# A nanobody against a Cro/CI family regulator, side chain by side chain

The surface this nanobody covered was built from helices and the loops beside them, with methionines and a tyrosine lying among charged and polar side chains. It belonged to a bacterial transcriptional regulator of the Cro/CI family, and our sequence may represent just one domain of that protein.

The target: MESNISMQDVSKRLSRNLYMMMGTPREDTKKIWKVSELSKASGVTPCVISRIKNDTEGKEKPTIETVVKLAKALNVDPAELLK

The starting nanobody: EVQLVESGGGLVQPGGSLRLSCAASGRTSDIQKMAWYRQAPGKGRELVAGIYSSGTKNYADSVKGRFTISRDNAKNTLYLQMNSLRPEDTAVYYCVAYSPVLLSPSVPGFKIYDYWGQGTLVTVSS

Every structure and outcome here reflects how a computational model saw the interface, and none was measured at the bench. I number residues sequentially along each chain, without an antibody numbering scheme. Each variant was built on, and compared with, the best design so far, which I call the baseline.

## CDR3 and CDR2 around the target's Y19 to T24

Let's begin in CDR3, with I to P at position 112. The isoleucine rested against the target's Y19, G23 and T24. This variant came out far behind in the prediction, and the nanobody could not be placed reliably. Proline has less reach and restricts the backbone, so it probably disturbed both the packing and the shape of the loop.

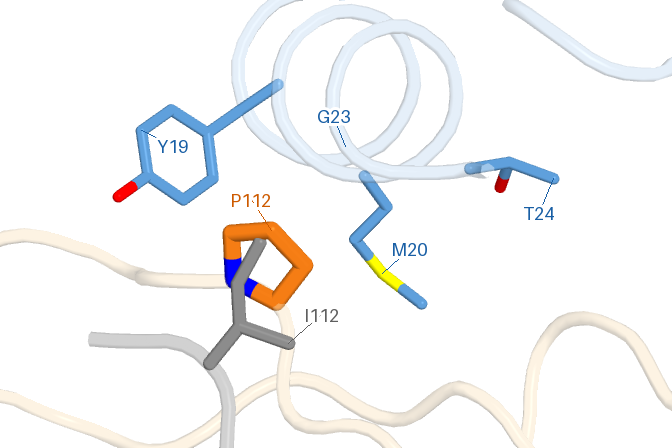
I to P at position 112, with the old side chain in gray, the new one in orange, and target residues Y19, M20, G23 and T24 in blue. Dashes in these pictures mark polar contacts in a single prediction; some don't hold up in repeat predictions, and the text doesn't count them.

The next variant paired I to Q at position 112 with T to N at position 56, where the CDR2 threonine touched and hydrogen-bonded to the target's E80. It too fell far behind, with no dependable arrangement of the two proteins. A polar amide may have been a poor substitute for isoleucine, though either mutation could have been responsible.

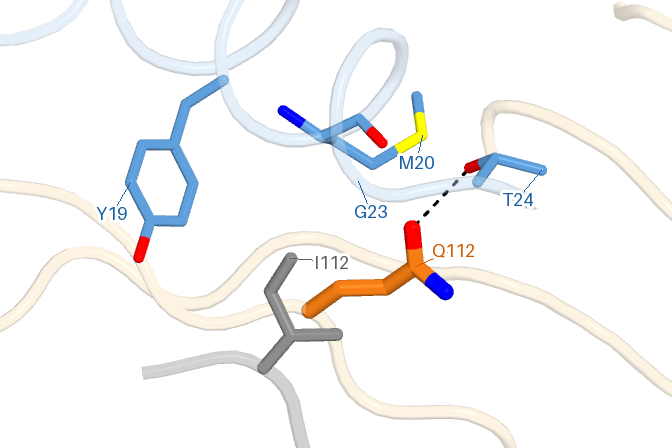
I to Q at position 112, beside target residues Y19, M20, G23 and T24.

Then came N to R at position 58 and F to Y at position 110. The asparagine lay against the target's E27. The phenylalanine contacted the target's R16, Y19 and T56, and its backbone hydrogen-bonded to Y19. The pair came out ahead in the prediction and entered the baseline. The binder's R58 still touched E27 and also hydrogen-bonded to the target backbone at L74 and N75, while Y110 kept the phenylalanine's contacts. The binder's T56 stopped packing against E80. Arginine's reach is a plausible explanation for the gain, but it was not tested alone.

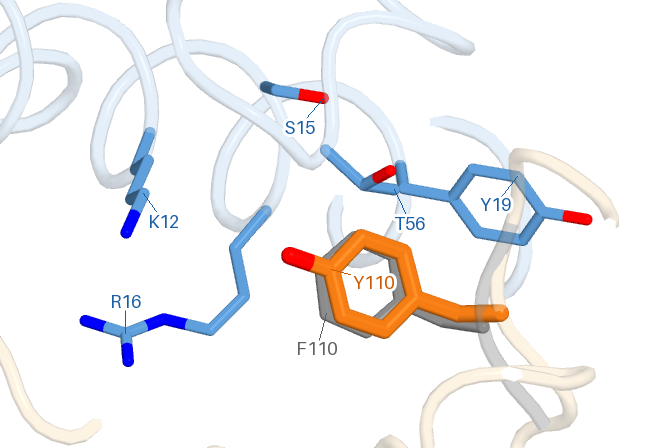
F to Y at position 110, among target residues K12, S15, R16, Y19 and T56.

Now consider L to S at position 102 with Y to Q at position 110. Both old residues leaned on the target's T56, and the tyrosine also met R16 and Y19. The prediction put this variant far behind and offered no trustworthy complex. Making both CDR3 side chains smaller and more polar may have removed too much packing at once.

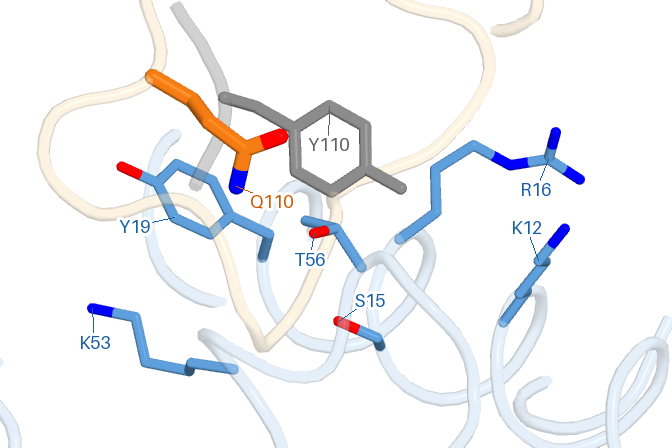
Y to Q at position 110, laid onto the baseline's pose near target residues R16, Y19, K53 and T56.

Another variant combined Y to K at position 52, whose CDR2 ring sat on the target's M21, with Y to F at position 110, beside the target's R16, Y19 and T56. It landed far behind, without a convincing placement. Since phenylalanine had been accommodated in the starting design, I suspect the lysine, which put a charge where a ring had covered methionine.

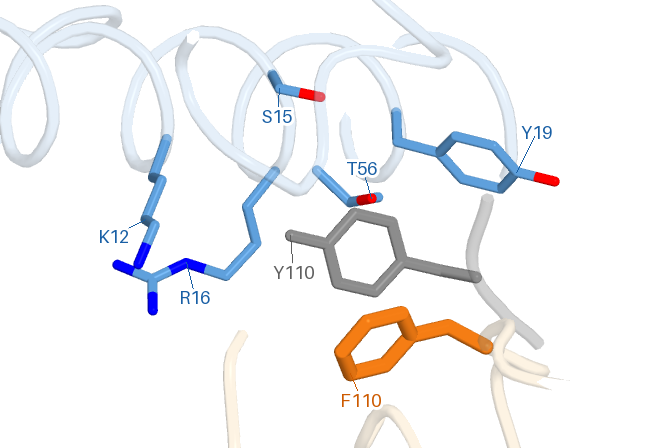
Y to F at position 110, laid onto the baseline's pose near target residues S15, R16, Y19 and T56.

## The patches around the target's E80 and E27

Within CDR2, S to F at position 54 came with R to G at position 58. The serine touched and hydrogen-bonded to the target's E80, and the arginine reached its E27, L74 and N75. This variant came out far ahead in the prediction, and both mutations were carried forward. F54 spread across the target's N17, M21 and E80, whereas G58 only grazed E27. Elsewhere, the binder's T56 gained contact with V76, its framework L47 traded a backbone hydrogen bond to K30 for packing, and its P100 left R16. A ring covering methionine could well have outweighed the lost hydrogen bonds, although the glycine may have contributed.

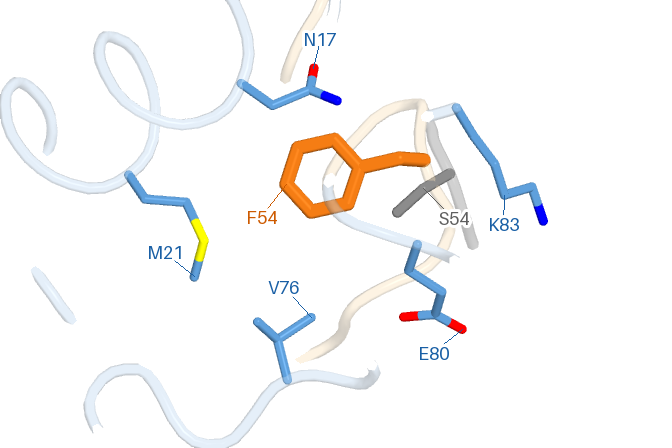
S to F at position 54, with target residues N17, M21, V76, E80 and K83.

Next were K to R at position 33 and I to Y at position 112. The CDR1 lysine lay along the target's T24, hydrogen-bonded to it and to the P25 backbone, and formed a salt bridge with E27. The isoleucine now touched the target's Y19, M20, G23 and T24. The result was far behind the baseline, with the nanobody's position uncertain. Arginine kept the charge, so its different geometry or the tyrosine's bulk may have been the trouble.

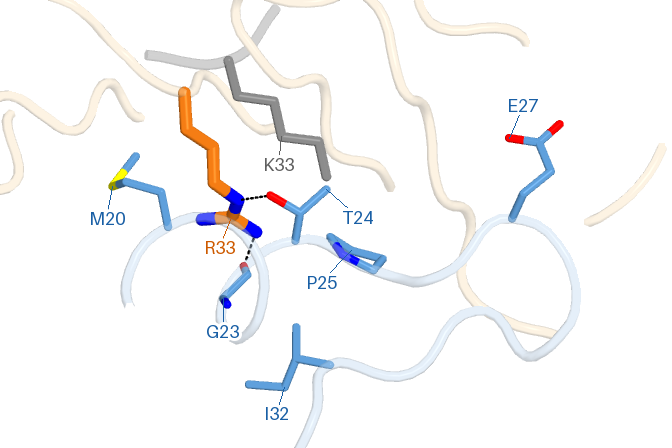
K to R at position 33, near target residues M20, T24, P25 and E27.

T to G at position 56 was tried with Y to N at position 59. The threonine contacted the target's V76 and hydrogen-bonded to E80, while the tyrosine only skimmed E27 and D28. This pair came out behind. G56 hardly reached its former partners and N59 stayed peripheral, although the binder's E46 gained a salt bridge to the target's K30. Losing the threonine's contacts seems the simplest explanation.

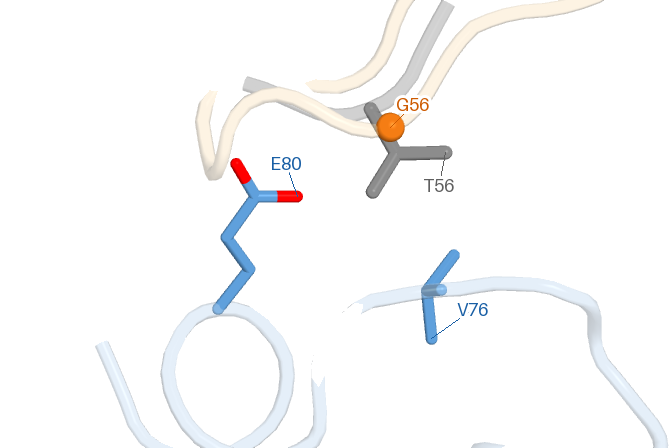
T to G at position 56, opposite target residues V76 and E80.

Y to K at position 52 then returned, alongside Y to P at position 110. The first tyrosine covered the target's M20 and M21, and the second its R16, Y19 and T56. In the prediction this variant fell far behind, and no reliable complex emerged. Both rings were gone, and proline may also have bent CDR3, so I cannot divide the blame.

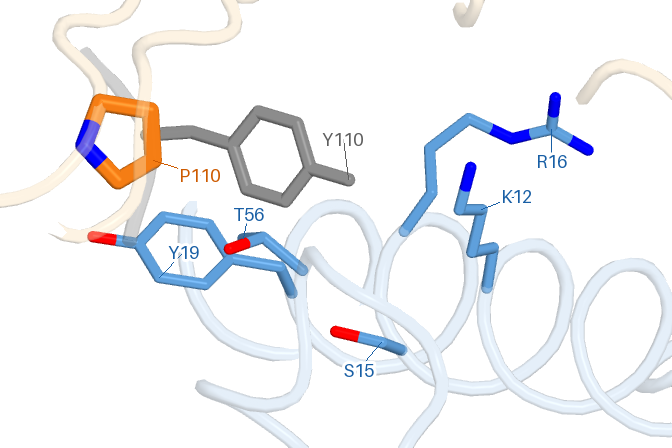
Y to P at position 110, laid onto the baseline's pose near target residues S15, R16, Y19 and T56.

A single mutation followed, F to T at position 54, replacing the ring that lay over the target's N17, M21 and E80. It came out behind. The threonine hydrogen-bonded to E80 and touched K83, but no longer covered N17 or M21. That suggests the ring's broad packing was worth more here than a hydrogen bond.

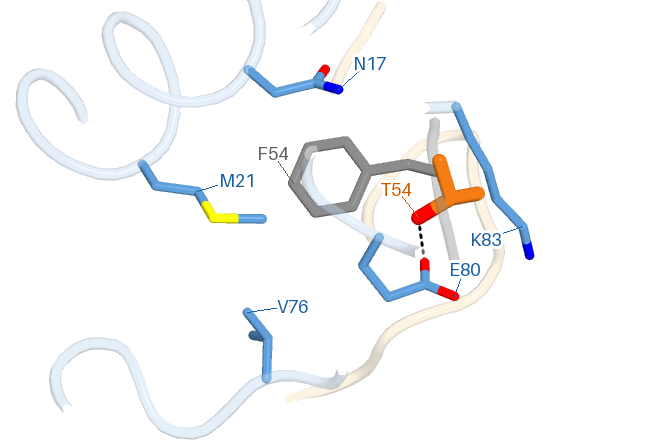
F to T at position 54, with target residues N17, M21, E80 and K83.

What about F to E at position 54, replacing the same ring? The prediction placed it far behind. The glutamate lay against the target's E80 and K83, and the binder's T56 lost its hydrogen bond to E80. Besides giving up the methionine contact, this mutation brought like charges together, which probably explains why it cost more than threonine.

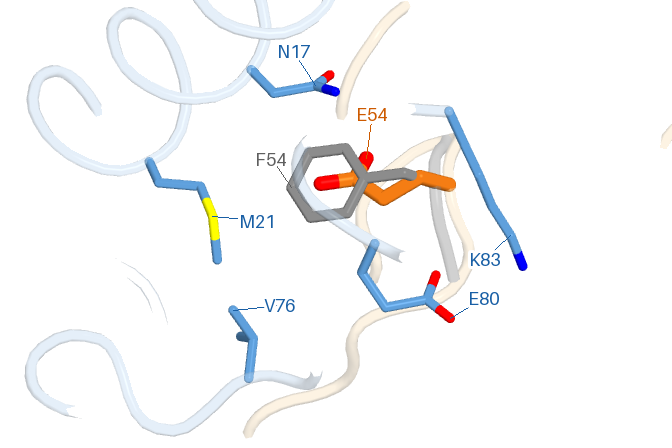
F to E at position 54, with target residues N17, M21, E80 and K83.

That ring changed again in F to D at position 54, joined by Y to W at position 98, a CDR3 residue resting on the target's T24. This variant came out about level, and the baseline stayed. The nanobody, however, sat differently: D54 touched and hydrogen-bonded to the target's Y19, and W98 lay on R16 and M20. The tie therefore gave no evidence that an acid was acceptable beside E80.

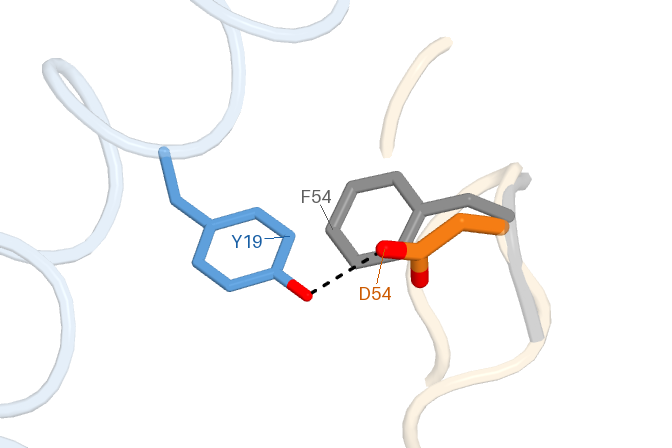
F to D at position 54 beside target residue Y19, with the old binder laid onto the new pose.

K to Y at position 33 was paired with F to M at position 54. The lysine had engaged the target's T24, P25 and E27, and the phenylalanine its N17, M21 and E80. The pair finished far behind in the prediction. Again the nanobody shifted, with Y33 against the target's R16 and the M54 backbone hydrogen-bonded to Y19. Losing the lysine's polar network may have released the original orientation, so this said little about methionine in the old site.

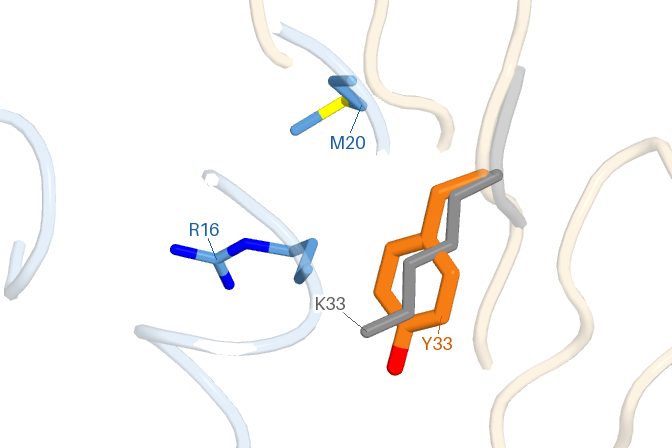
K to Y at position 33 near target residues R16 and M20, with the old binder laid onto the new pose.

## The helix face at the target's R16 and the adjoining loop

Back in CDR3, take P to L at position 100, where the proline touched the target's M20. Leucine came out ahead in the prediction and joined the baseline. It reached R16 and Y19 as well as M20. The binder's Y110 adjusted, exchanging its packing against R16 for a hydrogen bond to that residue's backbone, and both touching and hydrogen-bonding to the target's S15. The binder's I112 let go of T24. The longer hydrophobic side chain likely filled the space along this helix more fully.

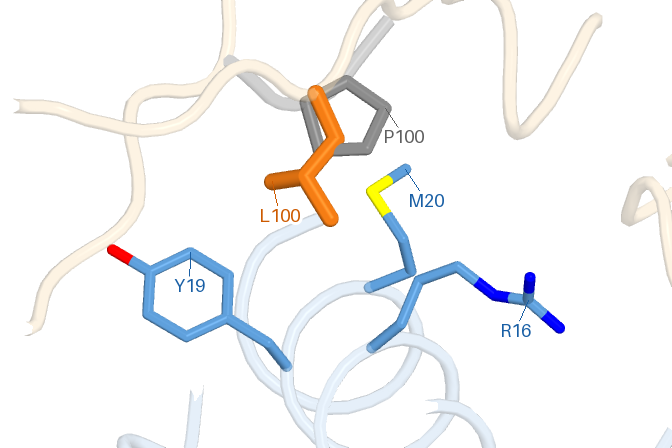
P to L at position 100, against target residues R16, Y19 and M20.

G to I at position 50 and G to I at position 58 changed CDR2 glycines that scarcely met the target's E27. This variant trailed far behind. I58 contacted E27, while I50 only brushed P25 and E27. The binder's K33 lost its salt bridge, and its L47 lost P25 and K30, although K33 and Y98 gained packing elsewhere. I infer that the added bulk displaced the target's loop from its partners.

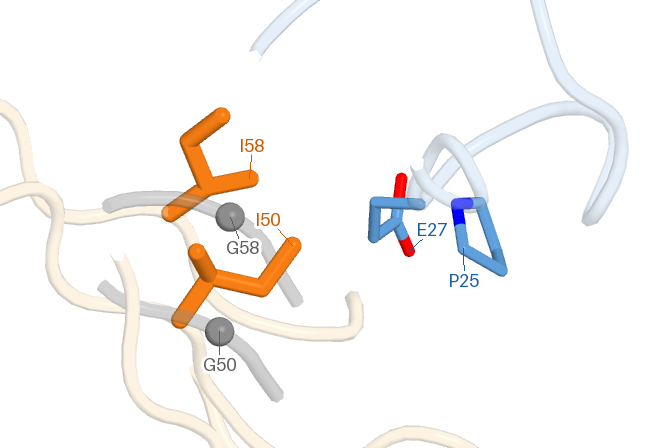
G to I at positions 50 and 58, beside target residues P25 and E27.

Then K to A at position 33 came with Y to I at position 110. The lysine held the target's T24, P25 and E27, and the tyrosine met its S15, R16, Y19 and T56. The prediction left this variant far behind and could not settle on a placement. Neither new side chain could hydrogen-bond, so both patches may have suffered.

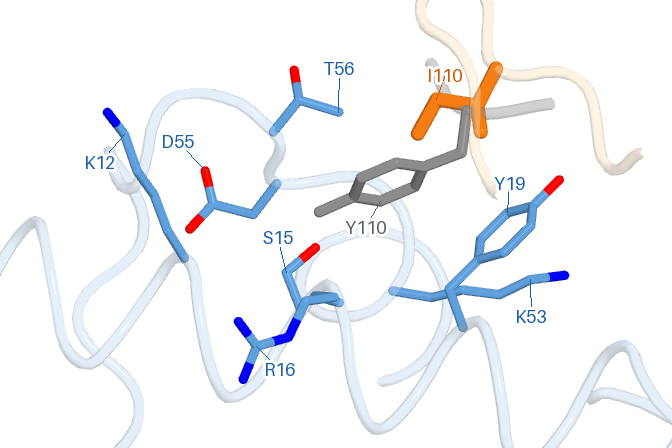
Y to I at position 110, laid onto the baseline's pose near target residues S15, R16, Y19 and T56.

In CDR1, Q to F at position 32 accompanied K to Y at position 33. The glutamine lay on the target's R16 and M20, next to the lysine's network with T24, P25 and E27. These rings came out far behind. F32 touched M20 and T24, and Y33 touched T24 without any of the lysine's polar bonds. The binder's Y52 and I112 both lost M20, though Y52 gained a hydrogen bond to T24 and Y110 regained packing on R16. Aromatic contact apparently could not replace the charged network.

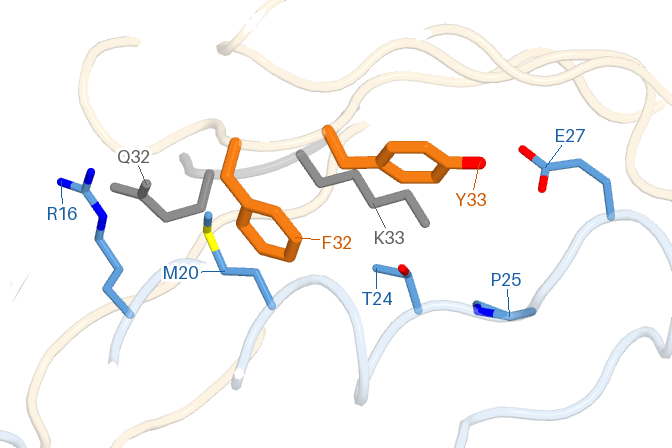
Q to F at position 32 and K to Y at position 33, with target residues R16, M20, T24, P25 and E27.

T to H at position 56 was combined with Y to Q at position 110. The threonine engaged the target's V76 and E80, and the tyrosine its S15, R16, Y19 and T56. The prediction was roughly a draw, leaving the baseline in place. H56 kept V76 but lost the bond to E80. Q110 lay against the target's Y19 and T56, hydrogen-bonded through its backbone to Y19, and bonded to the K53 backbone, while the binder's I112 regained T24. So a ring at 110 was not indispensable, which hints that losing L102 mattered in the earlier variant carrying Q110.

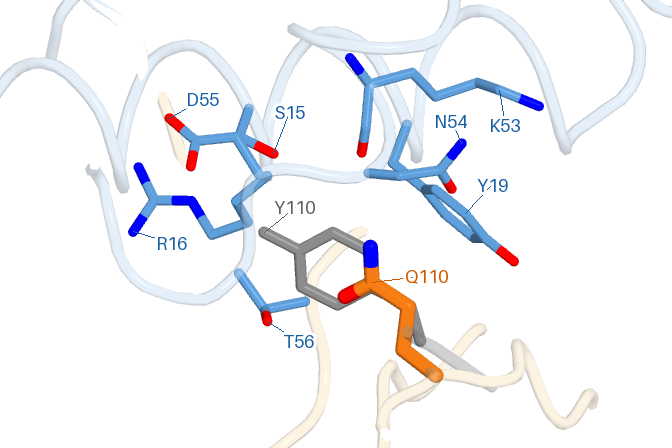
Y to Q at position 110, among target residues S15, R16, Y19, K53 and T56.

Y to P at position 59 came with I to L at position 112. The tyrosine sat at the fringe of the target's E27 and D28, and the isoleucine covered its Y19, M20 and G23. This variant came out far behind in the prediction. L112 retained only M20, and P59 remained marginal. The binder's K33 and Y98 gained contact with M20, and its G50 backbone bonded to E27. Leucine's different branching may have fitted poorly, or proline may have strained the backbone.

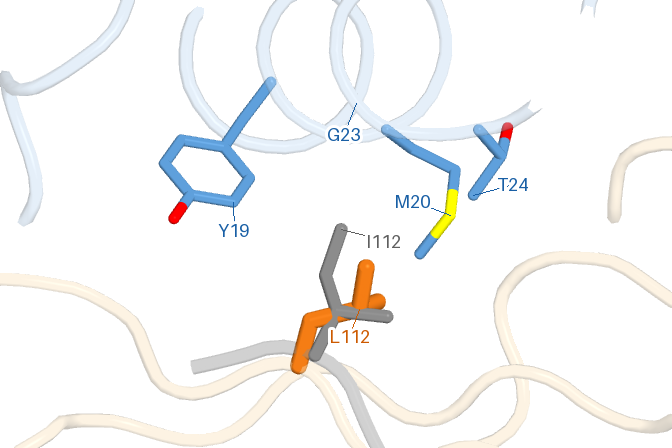
I to L at position 112, beside target residues Y19, M20, G23 and T24.

## The interface as a whole

The best design carried S to F at position 54, N to G at position 58, P to L at position 100 and F to Y at position 110. It came out far ahead of the start, with a confidently predicted interface.

Its sequence: EVQLVESGGGLVQPGGSLRLSCAASGRTSDIQKMAWYRQAPGKGRELVAGIYSFGTKGYADSVKGRFTISRDNAKNTLYLQMNSLRPEDTAVYYCVAYSLVLLSPSVPGYKIYDYWGQGTLVTVSS

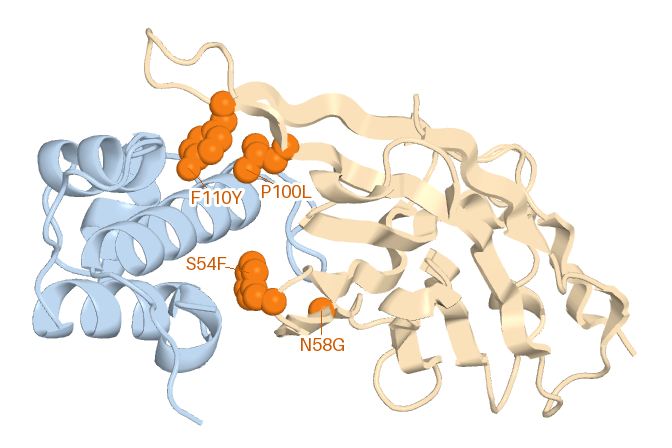
The whole final complex, with the target in pale blue, the binder in pale orange, and side chains that differ from the start as orange spheres.

So what did this target want? The predictions favored hydrophobic cover over its Y19, M20 and M21. The clearest evidence, from single mutations, supported phenylalanine at binder position 54 and leucine at 100. Every variant that replaced the binder's I112, Y52 or L102 fell far behind, though nearly all carried a second mutation. Position 110 was more accommodating, accepting an aromatic ring or, in one setting, glutamine.

Around that core, the predictions favored lysine at 33, addressing the target's T24, P25 and E27, and a side chain at 56 that reached V76, as threonine did while also bonding to E80. They disfavored an acid facing E80, lysine over the methionines, bulk at 50 and 58 together, and the variants that put proline at 59, 110 or 112.